Engineer: Which surface does this antibody Fv cover on the target, a bacterial DUF2622 domain-containing protein?
Target: MTNFVTRVELHSATSDDYEALHTHMAAKGFKRTIVGGDGVTYNLPSATYSYVGNATTETVRDAARAAANSTGKSSWIVSTEGLSSWYLPNA
Starting design: VH: DVQLQESGPGLVKPSQSLSLTCTVTGYSITSGHSWNWIRQFPGNELEWMGYINYIGDTYYNPSLKSRISITRDTSKNQFFLQLNPVTTEDTATYYCARLNTLLDALDYWGQGTLVTVSA VL: DIKMTQSPSLMSASPGEKVTMTCSASSSIGSLYWYQQKPRSSPKPWIYLTDKLVSGVPARFSGSGSGTSYSLTISSMEAEDAATYYCQQYKDNVITFGAGTKLEIK

Computed backbone of the complex, before any changes:
């Protein structure tokens, strides 16, 4: 099991397009929250997602691309595998 | 290694109920993903029948909605198909398969079981 | 409810030929999946997320497409590639398959 953080930027998009993105990402198992080592759940910034699972970083990135494509908007995507550190509010 | 195995009777009479079991090993059906039934007709056409997801929510092909039920027994790591009533047009090879929700792909399939609906 | 149309339904190719088959969706989808099936076997995952090869799939295979139009290509046909290829989509909790393209070796 590996931790991933993914950021998706949609281009020429409205707030409704980002809500659709969140729905498509959630369907793939991405979360808009992250769980810390303390067991506490925190809210990630806009269009930033966590994923925990057996996958390569390339597969996680491409799954996010498919979710973005379902909105009909072009996108830029970065996925990172590994440990994260943050300053975020409780969920 | 994830494995799926179909089981059930290979012969069913018209107007009766078809019941099949999928036994899953190597992955808990409550840990993630969606757990699907798919059939393949004698002409090789594939039809998705429906799934039960890891939470227990069910989704069915609209063409089968009035006749299909998919359930599970999480203690045995099994999920089930019930199709009632059946006709000879339901003769097919029945597969169970896992939909990987990250990929939106059916990544593990059972070997399939032939069900013949005949008088 | 998205209809998937595969073309052609049947095709043949000689060893070394380039093969292309298509899959069209009745409305836009996010990506497409391909399965290879040989006789008396279950379908095997072949291409996922439109253009990514499943581990163990030969590099001569590729996938492409977007929106409503997708294709599977074999750069140089080999005898072992003779099979039926199905496309699949998943949108709004519904899975739909194409009718298949049967590929034979000449």
């Amino acid at each position: 099991m590996t931790n991933f953080v993914t950021r998706v930027e949609l281009h020429s998009a409205t707030s409704d397009d980002y809500e659709a993105l969140h729905t498509h990402m959630a369907a793939k198992g991405f979360k808009r929250t992250i769980v810390g080592g303390d067991g506490v759940t925190y809210n990630l910034p806009s269009a930033t997602y966590s994923y925990v699972g057996n996958a390569t970083t390339e597969t996680v990135r491409d799954a996010a691309r498919a979710a973005a494509n379902s909105t009909g908007k072009s996108s830029w995507i970065v996925s990172t595998e590994g440990l994260s550190s943050w300053y975020l509010p409780n969920a | 290694d994830v494995q799926l195995q179909e089981s059930g009777p290979g012969l069913v009479k018209p107007s009766q109920s078809l019941s099949l079991t999928c036994t899953v090993t190597g992955y808990s059906i409550t840990s993630g993903h969606s757990w699907n039934w798919i059939r393949q007709f004698p002409g090789n056409e594939l039809e998705w029948m429906g799934y039960i997801n890891y939470i227990g929510d069910t989704y069915y092909n609209p063409s089968l909605k009035s006749r299909i039920s998919i359930t599970r027994d999480t203690s045995k790591n099994q999920f089930f198909l019930q199709l009632n009533p059946v006709t000879t047009e339901d003769t097919a090879t029945y597969y169970c398969a896992r939909l990987n929700t990250l990929l939106d792909a059916l990544d593990y399939w059972g070997q399939g079981t032939l069900v013949t609906v005949s008088a | 409810d998205i209809k998937m149309t595969q073309s052609p339904s049947l095709m043949s190719a000689s060893p070394g030929e380039k093969v292309t088959m298509t899959c069209s969706a009745s409305s836009s989808i996010g990506s497409l999946y391909w399965y290879q099936q040989k006789p008396r076997s279950s379908p095997k995952p072949w291409i996922y997320l439109t253009d990514k090869l499943v581990s163990g799939v030969p590099a001569r295979f590729s996938g492409s497409g977007s929106g409503t139009s997708y294709s599977l290509t074999i750069s140089s046909m080999e005898a072992e590639d003779a099979a039926t290829y199905y496309c699949q989509q998943y949108k709004d909790n519904v899975i739909t398959f194409g009718a298949g393209t049967k590929l034979e070796i000449k």

Analyst: A mostly helical face and a neighboring strand. In CDR-H3, heavy L102 rests against target F30, Y51 and A63, its backbone hydrogen-bonding to target K28, which also forms a salt bridge with heavy D104. In CDR-L2, light L49 and K52 meet target D62. Numbering is sequential along each chain, and residues without a heavy or light label are the target's. The structures are models, so every binding effect is a prediction rather than a measurement.

Engineer: What does heavy L102R do?

Analyst: It is predicted to bind more weakly than the start. The mutant has no reliable placement, but a positive charge plausibly suits neither leucine's hydrophobic niche nor nearby K28.

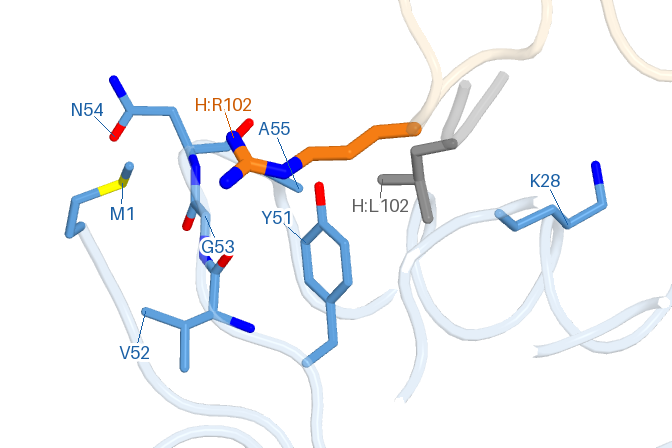
Heavy L102R overlaid on the earlier pose near K28 and Y51, with the old side chain gray, the new orange and target residues blue. These views use one predicted model apiece and draw its polar contacts as dashes; a bond that most other predictions lack is treated as absent in the text.

Engineer: And heavy T101L/D104Y with light G30H?

Analyst: That comes out behind in the prediction, with no dependable pose. Heavy T101 only grazes A27 and K28, while light G30, in CDR-L1, skims A66, N69 and S70. Removing the charge that pairs with K28 may hurt, but the changes cannot be separated.

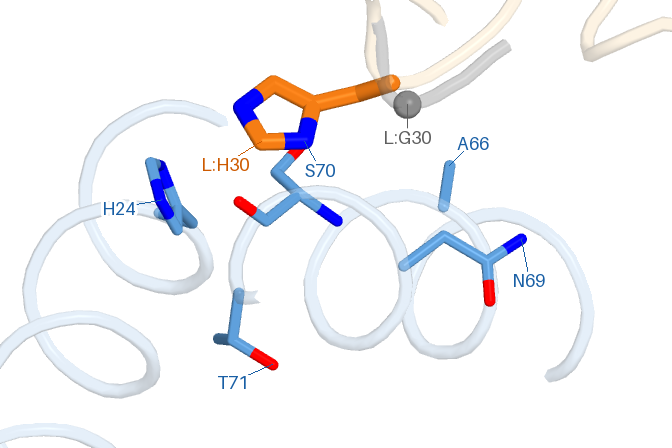
Light G30H overlaid on the earlier pose near A66, N69 and S70.

Engineer: Heavy T101E/L103F with light G30L?

Analyst: Weaker binding is predicted, and the pose is uncertain. All three originals touch the target lightly, heavy L103 at K28 and T59. Larger replacements might crowd the interface.

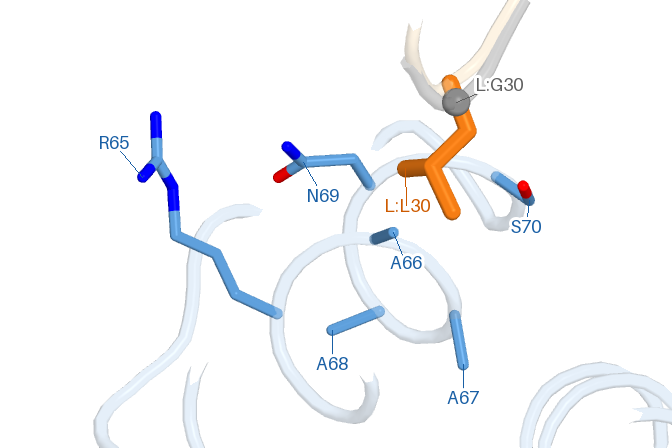
Light G30L overlaid on the earlier pose near A66, N69 and S70.

Engineer: What about light T50N, in CDR-L2?

Analyst: It is predicted to bind far more tightly and becomes the running best. Threonine makes no steady contact, and asparagine merely brushes R65 and N69, so the gain probably comes through a shift in pose. Heavy T101 gains a backbone hydrogen bond to K28, heavy L103 meets D62, and light S31 hydrogen-bonds to N69, although heavy L102 leaves F30.

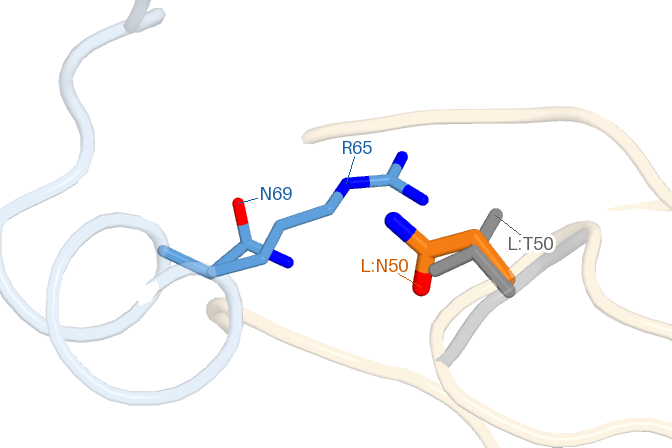
Light T50N near R65 and N69, with the old binder overlaid on the new pose.

Engineer: And next door, light D51N?

Analyst: The prediction is about level, so aspartate stays. Neutral asparagine loses the salt bridge to R65 and finds no steady partner. The pose differs too, which obscures that bridge's worth.

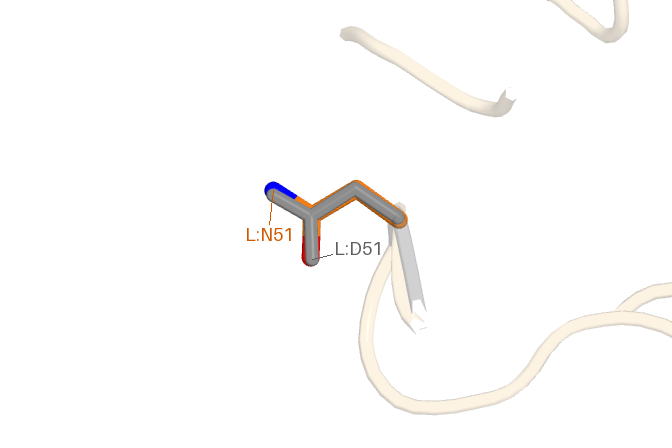
Light D51N, with the old binder overlaid on the new pose and no target residue close enough to draw.

Engineer: How does heavy L102S/L103V/D104F fare?

Analyst: It comes out far behind in the prediction and cannot be placed reliably. It shrinks the leucines lying against K28, A63 and D62 and removes the acid facing K28. Any of these could matter.

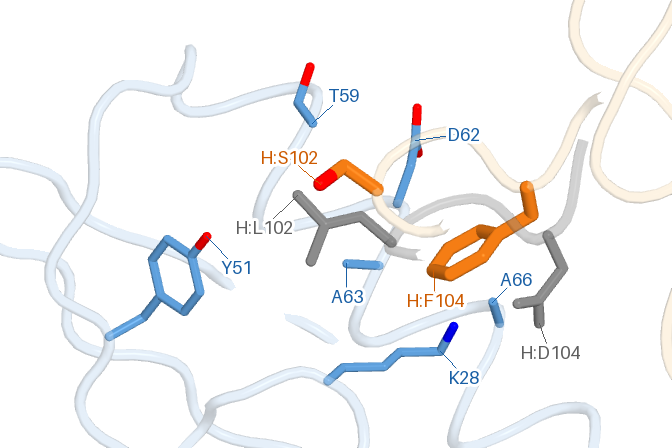
Heavy L102S/D104F overlaid on the earlier pose near K28, Y51 and A63.

Engineer: Heavy T101S with light G30R/Y48F?

Analyst: Much weaker binding is predicted, without a trustworthy pose. Heavy T101 and light G30 make backbone hydrogen bonds to K28 and N69, respectively. Light Y48, in the framework, hydrogen-bonds to D62, and phenylalanine lacks its hydroxyl. No single change can be blamed.

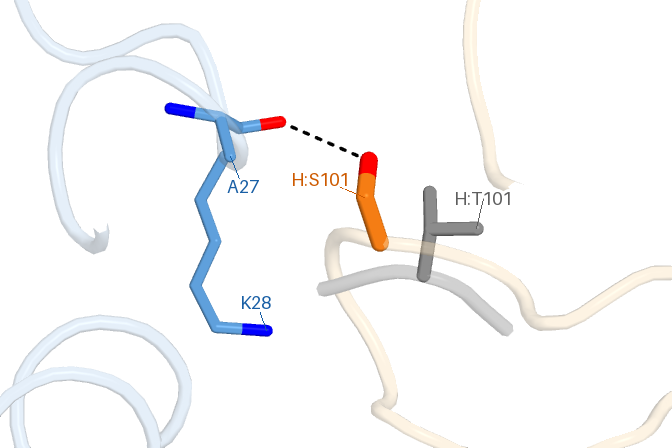
Heavy T101S beside A27 and K28.

Engineer: What happens with light L49F?

Analyst: The mutant is predicted to bind more weakly. The ring adds A63 to leucine's contacts with D62 and A66, but the pose moves. Heavy L102 regains F30, while the heavy T101, heavy L103 and light S31 contacts gained earlier disappear. The ring may be too bulky here.

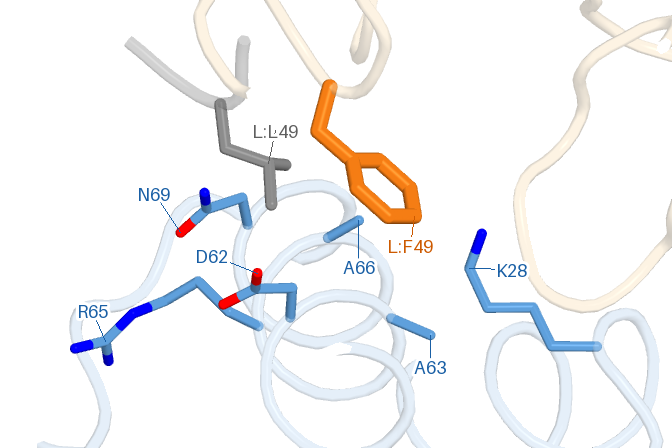
Light L49F near D62, A63 and A66.

Engineer: And light L49I?

Analyst: It comes out ahead in the prediction and is the new running best. Isoleucine keeps D62, trades A66 for R65, and makes a backbone hydrogen bond to R65. Light K52 also gains a salt bridge with E58. With size unchanged, the different branching probably fits this helix better.

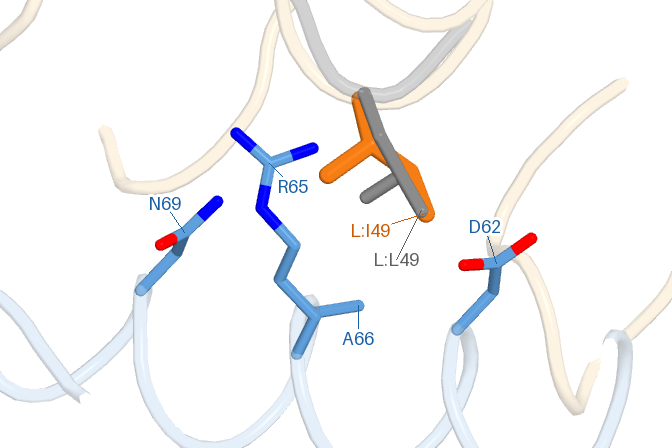
Light L49I near D62, R65 and A66.

Engineer: Back in CDR-H3, heavy L103W?

Analyst: It is predicted to bind far more weakly. Leucine lies against D62, whereas tryptophan finds no steady contact, and the pose shifts. Heavy Y54 reaches G29 and heavy T101 engages K28 more closely, but the hydrogen bonds from heavy L102 to K28 and light S31 to N69 go, as does light I49's contact with D62. The large ring seems not to fit.

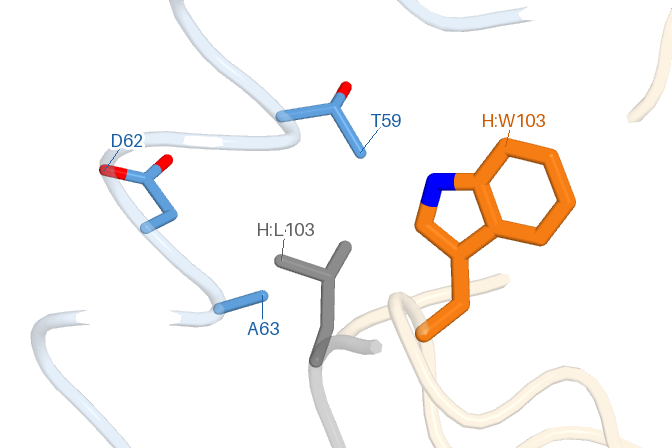
Heavy L103W near T59, D62 and A63.

Engineer: Heavy I55K/T101S with light S31N?

Analyst: Tighter binding is predicted, and all three carry into the running best. Heavy position 55, in CDR-H2, has no steady contact either way, and heavy S101 gives up the backbone bond to K28. In CDR-L1, light S31 bonds only to N69, while the longer asparagine hydrogen-bonds to N69, S70 and the A66 backbone and nestles against A66. Light I49 also reaches A66. The amide is the likeliest contributor, though this mutant cannot isolate it.

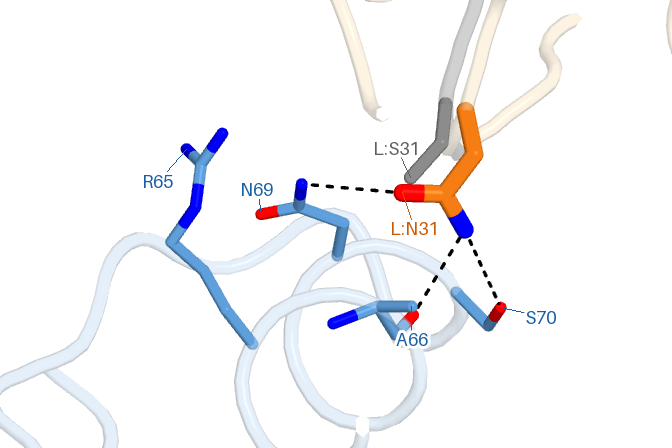
Light S31N near A66, N69 and S70.

Engineer: What does heavy L102T do?

Analyst: It falls far behind in the prediction. Leucine now spans Y51, T59 and A63. Threonine keeps the backbone bond to K28 but reaches only A63, and heavy L103 loses its contact with T59. The smaller, more polar side chain probably underfills the niche.

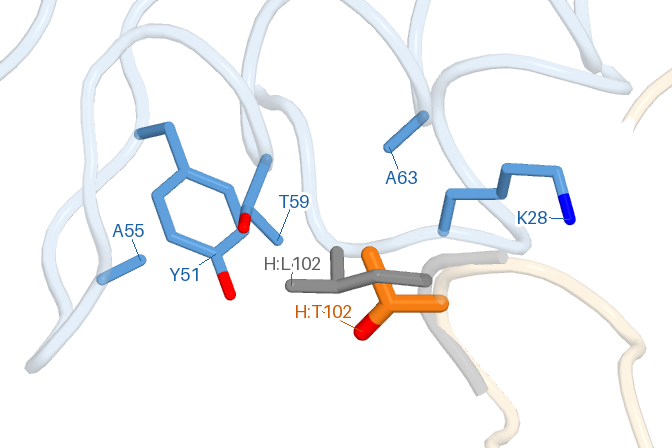
Heavy L102T near K28, Y51, T59 and A63.

Engineer: And heavy L102W?

Analyst: This one is predicted to bind more weakly than the running best. Tryptophan keeps K28, Y51 and A63 and adds F30 and V60, while heavy S101 gains a backbone bond to K28. Yet heavy positions 102 and 103 both lose T59, suggesting that fit matters more than reach.

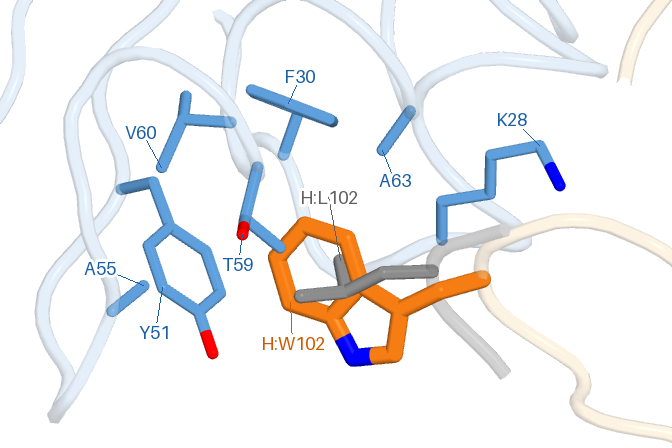
Heavy L102W near F30, Y51, V60 and A63.

Engineer: How about light K52R?

Analyst: Predicted binding is essentially unchanged, and lysine stays. Both positive side chains form a salt bridge with D62 and sit near the like-charged R61. Arginine loses the close packing against D62, while light Y48 gains a hydrogen bond to it.

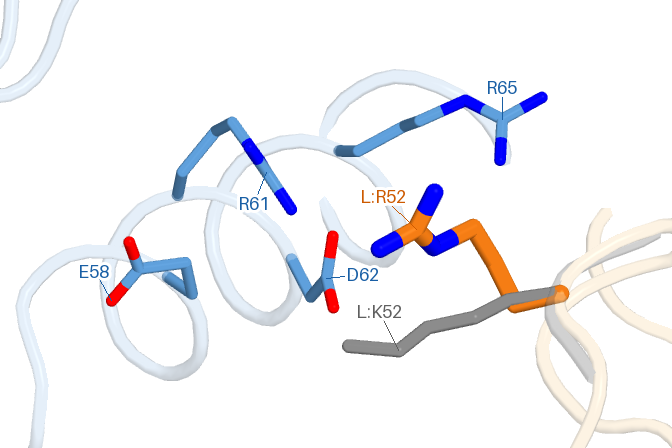
Light K52R near E58, R61 and D62.

Engineer: Light N31T?

Analyst: It is predicted to bind much more weakly. Threonine still touches A66 but loses the hydrogen bonds to its backbone, N69 and S70. As a lone change, it supports the value of asparagine's reach and its ability to both donate and accept.

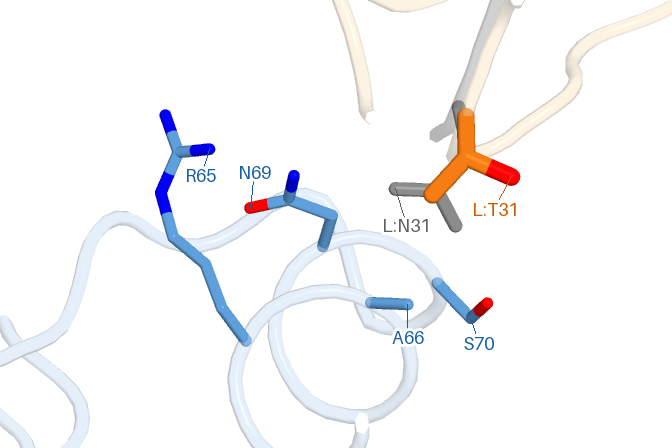
Light N31T near A66, N69 and S70.

Engineer: Heavy D104Q with light N31L/K52Y?

Analyst: That comes out far behind in the prediction, with no credible pose. It removes the charges pairing with K28 and D62, along with the amide serving A66, N69 and S70. Their separate costs are unresolved.

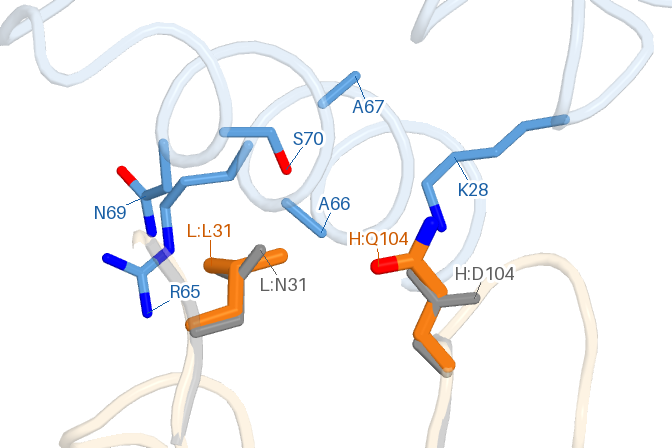
Light N31L and heavy D104Q overlaid on the earlier pose near K28, A66, N69 and S70.

Engineer: And heavy L102Y/D104E with light N50L?

Analyst: Far weaker binding is predicted. Glutamate preserves the K28 salt bridge, and light L50 brushes N69 as asparagine does. Tyrosine keeps the backbone bond but leans on K28 instead of Y51, T59 and A63. Heavy L103 loses T59, and light I49 its backbone bond to R65. The vacated niche is a plausible cause, though the changes come together.

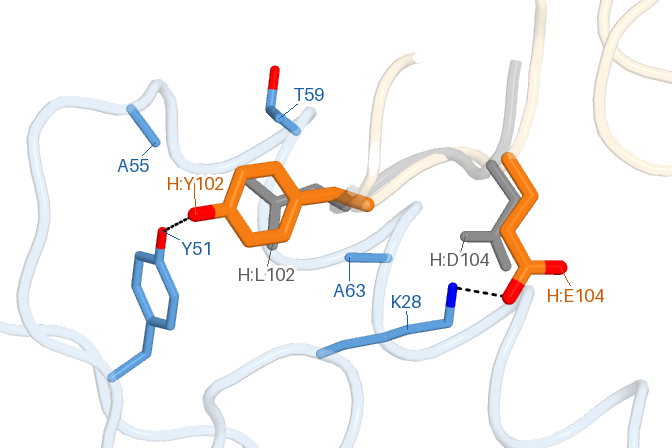
Heavy L102Y/D104E near K28, Y51, T59 and A63.

Engineer: Which design is best overall?

Analyst: The one carrying heavy I55K/T101S and light S31N/L49I/T50N. It is predicted to bind far more tightly than the start, with a confidently modeled interface.
Final design: VH: DVQLQESGPGLVKPSQSLSLTCTVTGYSITSGHSWNWIRQFPGNELEWMGYINYKGDTYYNPSLKSRISITRDTSKNQFFLQLNPVTTEDTATYYCARLNSLLDALDYWGQGTLVTVSA VL: DIKMTQSPSLMSASPGEKVTMTCSASSSIGNLYWYQQKPRSSPKPWIYINDKLVSGVPARFSGSGSGTSYSLTISSMEAEDAATYYCQQYKDNVITFGAGTKLEIK

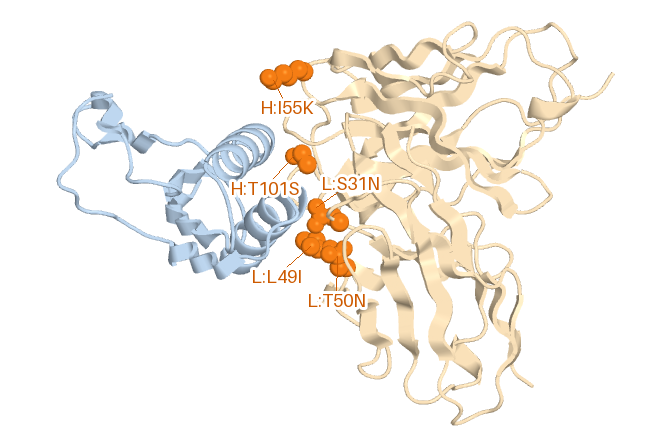
The final complex, with the target pale blue, the binder pale orange and side chains that differ from the start as orange spheres.

Engineer: So what does this target want from a binder?

Analyst: The predictions favor medium-sized aliphatic side chains against its helical face: heavy L102 among Y51, T59 and A63, heavy L103 against T59 and D62, and light I49 along D62, R65 and A66. They favor asparagine at light 31 for hydrogen bonds to A66, N69 and S70, and at light 50, apparently through its effect on the pose.

Opposite charges complete the modeled interface. Heavy D104 pairs with K28, though it is never changed alone, and lysine or arginine at light 52 pairs with D62. Light D51's bridge to R65 appears dispensable. The predictions disfavor aromatic bulk at heavy 102, heavy 103 and light 49, arginine or threonine at heavy 102, and threonine in place of the light 31 amide.